User: The target is a DUF4936 family protein from Limnobacter.

Target sequence: MNVLYTYYRVPSVHDDWCEKAARLLLSQVLLAGAANTRLYRRIEPGKTYTTWMEMVELPAAADVDRWQQRLDQLASLCFASTAYFPQRIHEVFQACA

Starting nanobody, numbered sequentially: QVQLQESGGGLVQAGGSLRLSCAASGTIYRIYASGWYRQAPGKERELVASIASGGITDYADSVKGRFTISRDNAKNTVYLQMNSLKPEDTAVYYCAVAVLLSPYSPSLTRYWGQGTQVTVSS

The two are predicted to dock like this:
Amino acid sequence: MNVLYTYYRVPSVHDDWCEKAARLLLSQVLLAGAANTRLYRRIEPGKTYTTWMEMVELPAAADVDRWQQRLDQLASLCFASTAYFPQRIHEVFQACA
Amino acid sequence: QVQLQESGGGLVQAGGSLRLSCAASGTIYRIYASGWYRQAPGKERELVASIASGGITDYADSVKGRFTISRDNAKNTVYLQMNSLKPEDTAVYYCAVAVLLSPYSPSLTRYWGQGTQVTVSS
């Protein structure tokens, strides 16, 4: 099972917009066939930014490159109305048995 | 618990139109996206159209220009207007939603309708 993690930072003043945009993105991904999605923020006391992480569990036999491309396309649409569009960093992991 | 009620399927001649409806009910904090899937005999279920709460839509290439997804948020209802129907559109059509059940949940939950048959005769 392959899991796609994506992280980015936004100024904390944009947390409400960022959460809405990320949840819109993950809703489209879930309807497109992802097995599961989750949204996290890192606990970082004293920072003026928030680090966000999106988790997308890919369906069996998924084409990882195609899913990553679709994820980036949807992100450009879902984050279009936010005041800040952060650089997104992707990592692919495989679940250990 | 979320329940989806589909309606509007049936038999139609090629070139005709149908409008599908799907009403969501139950304990829902927020619906983030709604969509329509279809499954023809012997094929896998495929996404036909989806609409997110912000109005972002997505369509399968095979239905672009012929099908239109829309929603009525006051009624928690999503619609699929199907025009210029072809025999290859024959399938069971399923409504699906991606919902947040609680404001504290880290994940969205996907629910399915029971399906409605659409048959397009030549």

Model: All structures and outcomes here are computed predictions, and none is a measurement.

User: What does the binder swap Ala33Ser in CDR1 do?

Model: Predicted binding is greatly improved. Ala33 rests against the target's Ser27 and Leu31. Serine keeps that contact and adds hydrogen bonds to the target's Ser27 and Gln28, so a small side chain with a hydroxyl seems well suited to this partly polar helix surface. The variant becomes the running best.

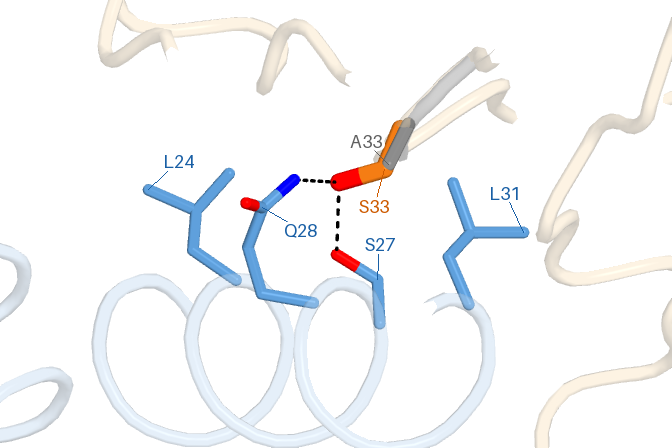
Ala33Ser beside target Ser27, Gln28 and Leu31, with the old side chain gray, the new one orange and target residues blue. Only one of the repeated predictions is pictured each time, with dashes for its possible hydrogen bonds; some don't hold up in repeat predictions, and the text doesn't count them.

User: And Leu108Ser, in CDR3?

Model: It ranks worse than the running best. Leu108 lies against the target's Leu26 and Ser27, whereas serine only grazes Ser27 and Leu30. The binder's Ser107 gains contact with target Arg38, but that apparently cannot replace the lost hydrophobic packing.

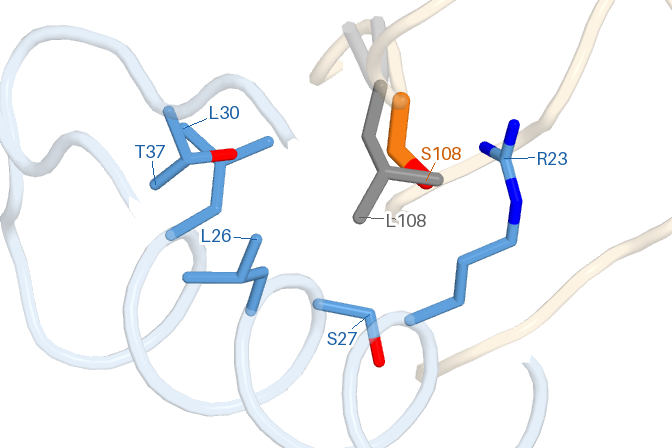
Leu108Ser near target Leu26, Ser27 and Leu30.

User: How does Leu100Phe, also in CDR3, fare?

Model: Computed binding goes down sharply. Leu100 leans on the target's Arg23. The variant has no reliable predicted placement, so poor fit of the rigid ring is only a guess.

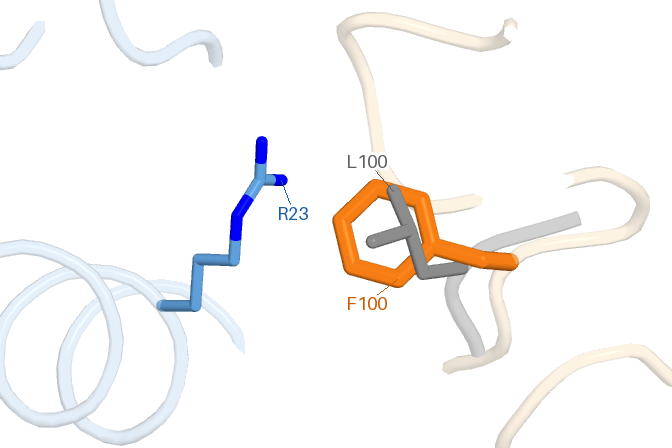
Leu100Phe next to target Arg23.

User: What about Tyr32Lys in CDR1?

Model: Predicted affinity decreases a great deal. Tyr32 covers the target's Arg23, Leu24 and Ser27, and lysine loses Leu24. Giving up the broad ring probably hurts, as may bringing a positive charge beside Arg23.

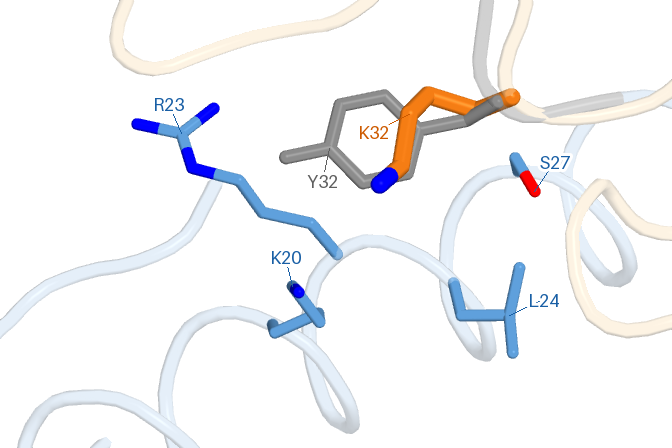
Tyr32Lys with target Lys20, Arg23, Leu24 and Ser27.

User: What happens with Pro106Val in CDR3?

Model: The variant ranks lower. Pro106 sits against the target's Arg38 and forms a backbone-to-backbone hydrogen bond with Leu39. Valine loses that bond and only brushes both residues. Proline restricts the backbone, which may hold the loop in a favorable shape.

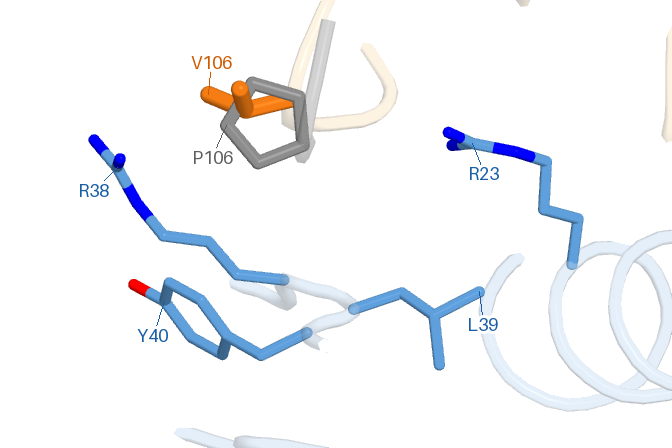
Pro106Val beside target Arg38 and Leu39.

User: And Pro106Tyr at the same position?

Model: Predicted binding is reduced. Despite its size, tyrosine merely skims the target's Arg23 and Arg38. The Leu39 bond goes, as does the hydrogen bond from the binder's Ser105 backbone to Arg23, again suggesting that proline shapes the loop.

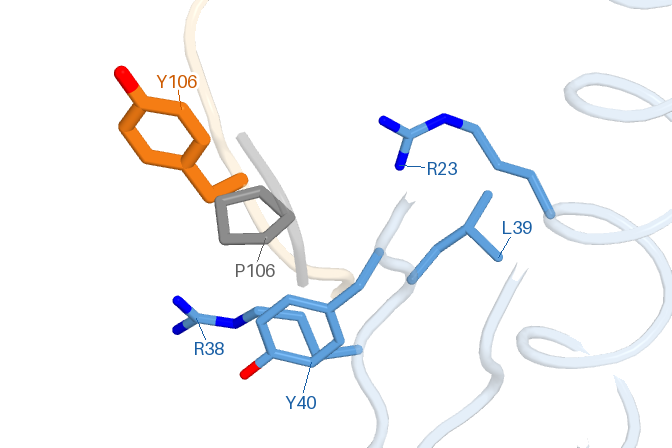
Pro106Tyr near target Arg23, Arg38 and Leu39.

User: What do Tyr32Met, Ser50Arg in CDR2 and Leu108Lys do together?

Model: This variant ranks far worse. In the running best, Tyr32 and Leu108 lie along the target's helix, and Ser50 hydrogen bonds to its Gln28. The variant cannot be placed with confidence, so its contacts offer no explanation and no single swap can be blamed.

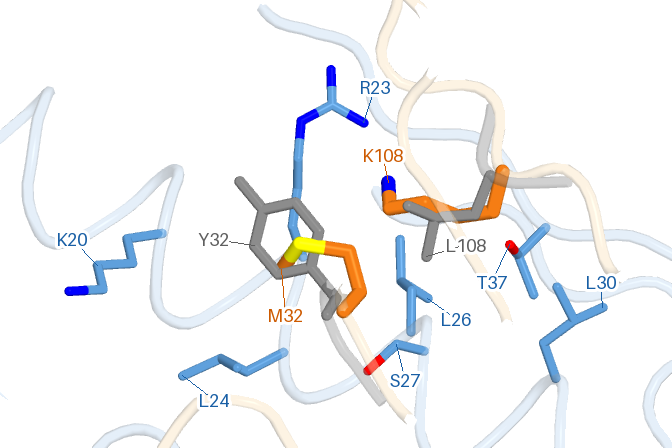
Leu108Lys and Tyr32Met, laid onto the earlier design's pose, near target Arg23, Leu24, Leu26 and Ser27.

User: How about Ser107Ala in CDR3?

Model: Predicted affinity increases. Ser107 is only in marginal contact with the target's Arg23, Asn36, Thr37 and Arg38, while alanine settles against Arg38. Removing a hydroxyl with no evident partner on the target may let the loop sit more snugly. The running best now carries Ala33Ser and Ser107Ala.

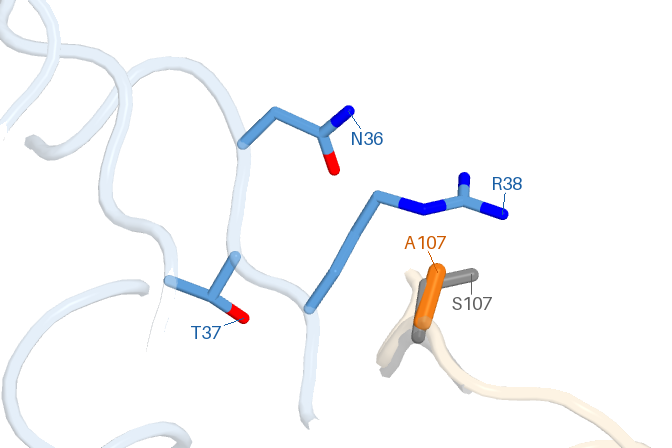
Ser107Ala with target Asn36, Thr37 and Arg38.

User: What comes of combining Ile56Leu in CDR2, Pro106Ser and Ala107Ile?

Model: Computed binding goes down steeply. Leu56 keeps the target's Leu77 but loses Cys78. Ser106 keeps Arg38 but gives up proline's contact with Tyr40 and its bond to Leu39. Ile107 touches Arg38, just as alanine does. The binder's Arg30 also moves away from the like-charged target Lys20. Losing proline is a plausible cause, given the earlier swaps there, but it is not isolated here.

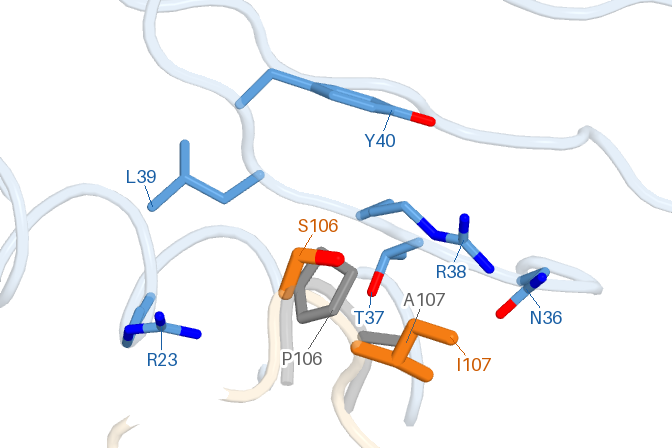
Pro106Ser and Ala107Ile beside target Arg38, Leu39 and Tyr40.

User: What does Leu100Asp do?

Model: It ranks far lower. Aspartate replaces leucine's packing against the target's Arg23 with a salt bridge, and the binder's Arg30 again leaves target Lys20. Both look helpful, so the contacts do not explain the result. Perhaps stripping water from the short, charged side chain costs more than the bridge returns.

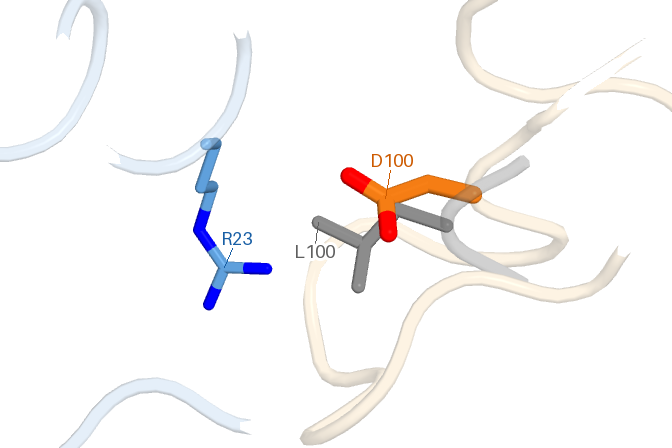
Leu100Asp next to target Arg23.

User: And Tyr32Ser with Ser50Leu and Leu108Gln?

Model: Predicted binding is greatly reduced. Ser32 hardly reaches the target's Leu24 and Ser27. Leu50 contacts Gln28 and Leu31 but cannot keep serine's hydrogen bond to Gln28. Gln108 bonds to the backbone of Arg23 and stays against Ser27, yet loses Leu26. Elsewhere, the binder's Ser33 loses its bond to Gln28, and its Arg30 parts from Lys20. Packing and polar losses may both contribute, in unknown shares.

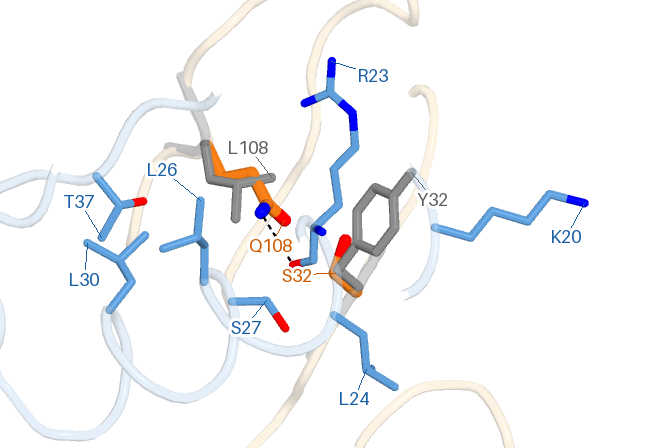
Leu108Gln and Tyr32Ser near target Arg23, Leu24, Leu26 and Ser27.

User: What about Ile56Leu alone?

Model: Predicted binding is essentially unchanged. Isoleucine touches the target's Leu77 and Cys78, and leucine only Leu77, so the Cys78 contact seems dispensable. This also suggests that the earlier drop with Pro106Ser and Ala107Ile stems mainly from CDR3. The running best keeps Ile56.

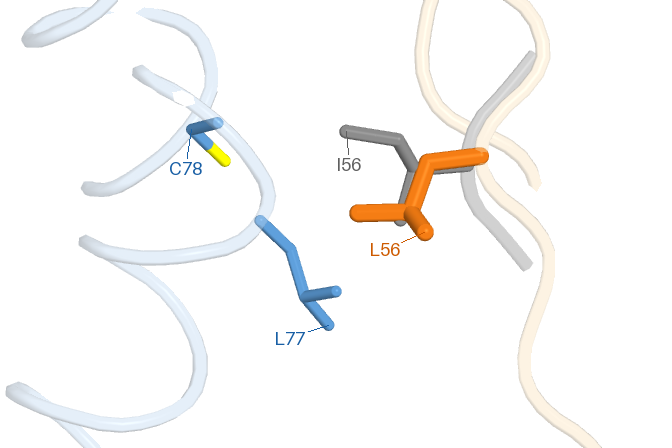
Ile56Leu with target Leu77 and Cys78.

User: How do Ser33Ala, Ile56Leu and Ala98Val in CDR3 fare together?

Model: Predicted affinity decreases. Ala33 keeps the target's Leu31 but loses the bonds to Ser27 and Gln28, and Leu56 only grazes Leu77. Val98 adds Leu30 to alanine's contacts with Ser27 and Leu31, while the binder's Leu108 gains Arg23 and Leu30. However, the binder's Ser50 and Ala52 lose Gln28, and its Arg110 no longer lies against Leu30. Undoing the helpful serine probably contributes, though valine's own effect remains unknown.

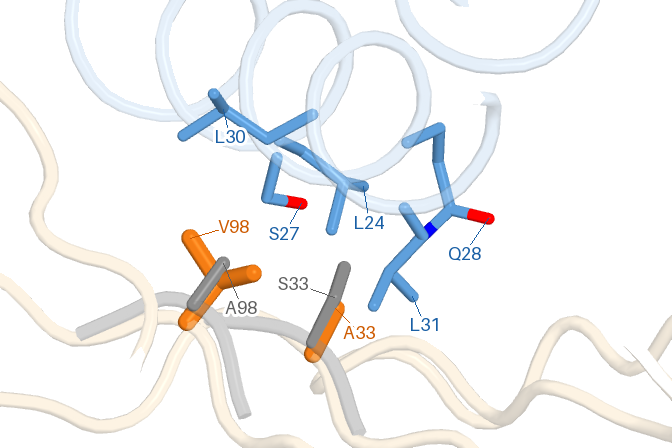
Ser33Ala and Ala98Val beside target Ser27, Gln28, Leu30 and Leu31.

User: What happens with Ile56Tyr?

Model: It ranks about the same. Tyrosine holds on to the target's Leu77 and trades Cys78 for Gln28. The position appears to accept differently shaped side chains that reach Leu77. Ile56 stays.

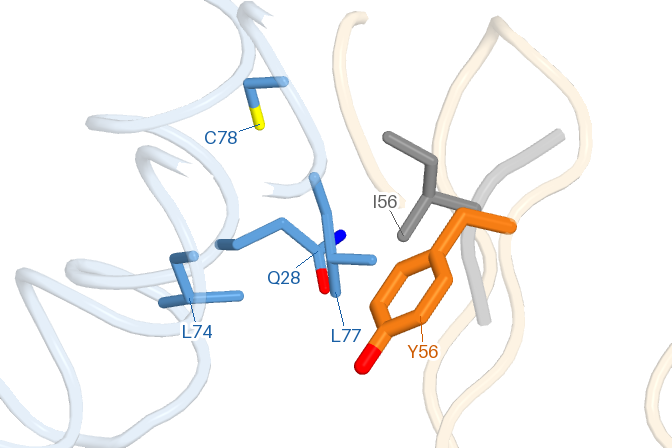
Ile56Tyr near target Gln28, Leu77 and Cys78.

User: And Arg110His in CDR3?

Model: Computed binding goes down sharply. Arg110 stretches across the target's Leu30 and Leu31 and hydrogen bonds to the backbone of Leu30 and Ala34, where the helix ends. The variant's placement is too uncertain to read, but the shorter, mostly neutral histidine probably cannot do the same job.

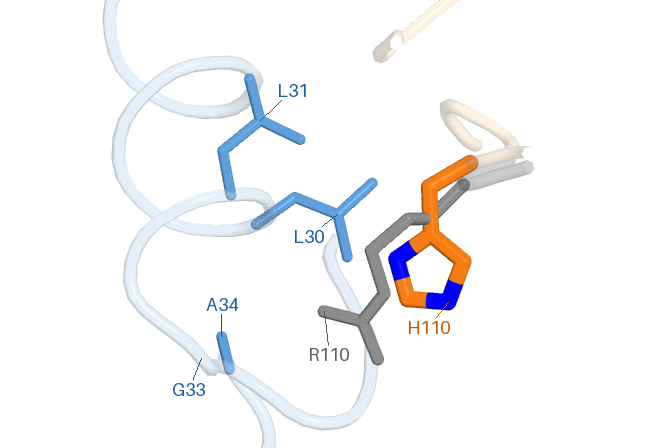
Arg110His with target Leu30, Leu31, Gly33 and Ala34.

User: What do Ala52Asn and Gly54Asn in CDR2 do alongside Leu100Arg?

Model: The variant ranks higher and becomes the running best. Ala52 simply touches the target's Gln28, whereas Asn52 also hydrogen bonds to it and reaches Leu24. Gly54 scarcely meets Leu24, while Asn54 rests on it and bonds to Lys20. Arg100 keeps leucine's contact with Arg23, despite their like charges.

The binder's Ser33 gains a bond to the backbone of target Ser27 but loses Gln28 and Leu31. Its Ile56 loses Cys78, and framework Leu47 picks up Leu31 and Ala32. The amides plausibly help by pairing with polar groups around Leu24, but none of these swaps can be credited individually.

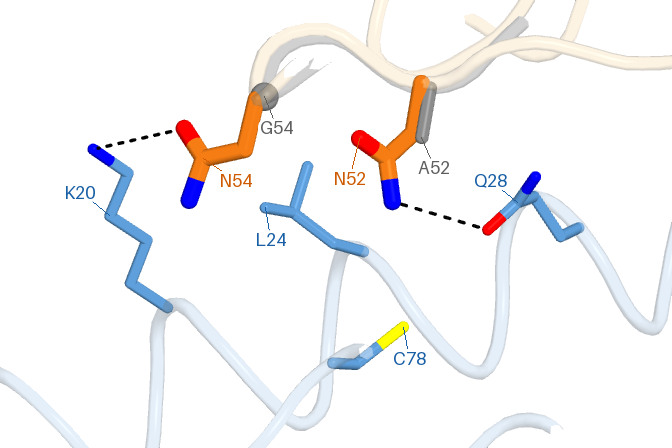
Ala52Asn and Gly54Asn beside target Lys20, Leu24 and Gln28.

User: Which design is best overall?

Model: The one carrying Ala33Ser, Ala52Asn, Gly54Asn, Leu100Arg and Ser107Ala. It ranks far better than the start, and its interface is predicted with confidence.

Final sequence: QVQLQESGGGLVQAGGSLRLSCAASGTIYRIYSSGWYRQAPGKERELVASINSNGITDYADSVKGRFTISRDNAKNTVYLQMNSLKPEDTAVYYCAVAVRLSPYSPALTRYWGQGTQVTVSS

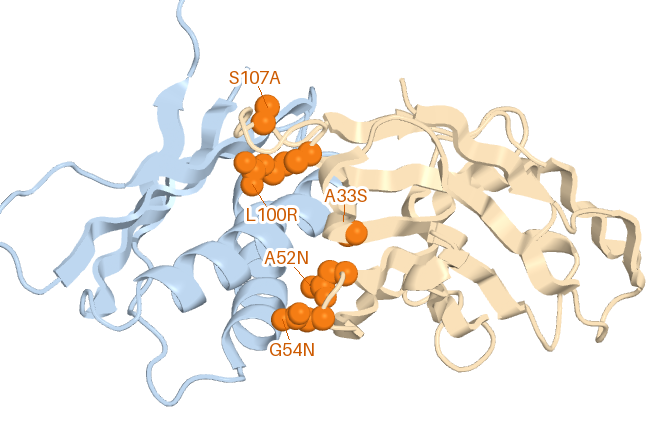
The whole final complex, with the target pale blue, the binder pale orange and side chains that differ from the start as orange spheres.

User: What does this target want from a binder?

Model: The predictions favor covering the target's helix from Lys20 to Ala32, with packing over its leucines and hydrogen bonds to its polar groups. On the binder, that means an aromatic Tyr32 across Arg23 and Leu24, a hydrophobic Leu108 against Leu26, and a long Arg110 reaching the backbone at the helix end. Small, polar Ser33 suits target Ser27. In CDR3, the predictions prefer proline at 106 and alanine over serine at 107.

The best design also engages target Gln28 and Lys20 through Ser50, Asn52 and Asn54, though their separate contributions are untested. So are those of binder Tyr37 against Leu31 and binder Asp58 in its salt bridge with Arg70. Position 56 accepts isoleucine, leucine or tyrosine beside target Leu77.

The predictions argue against lysine at 32, serine at 108, histidine at 110 and replacing Pro106. At 100, they disfavor phenylalanine and aspartate, while leucine and arginine, both flexible enough to lie against target Arg23, appear in well-ranked designs. An apparent salt bridge there is not enough to improve predicted binding.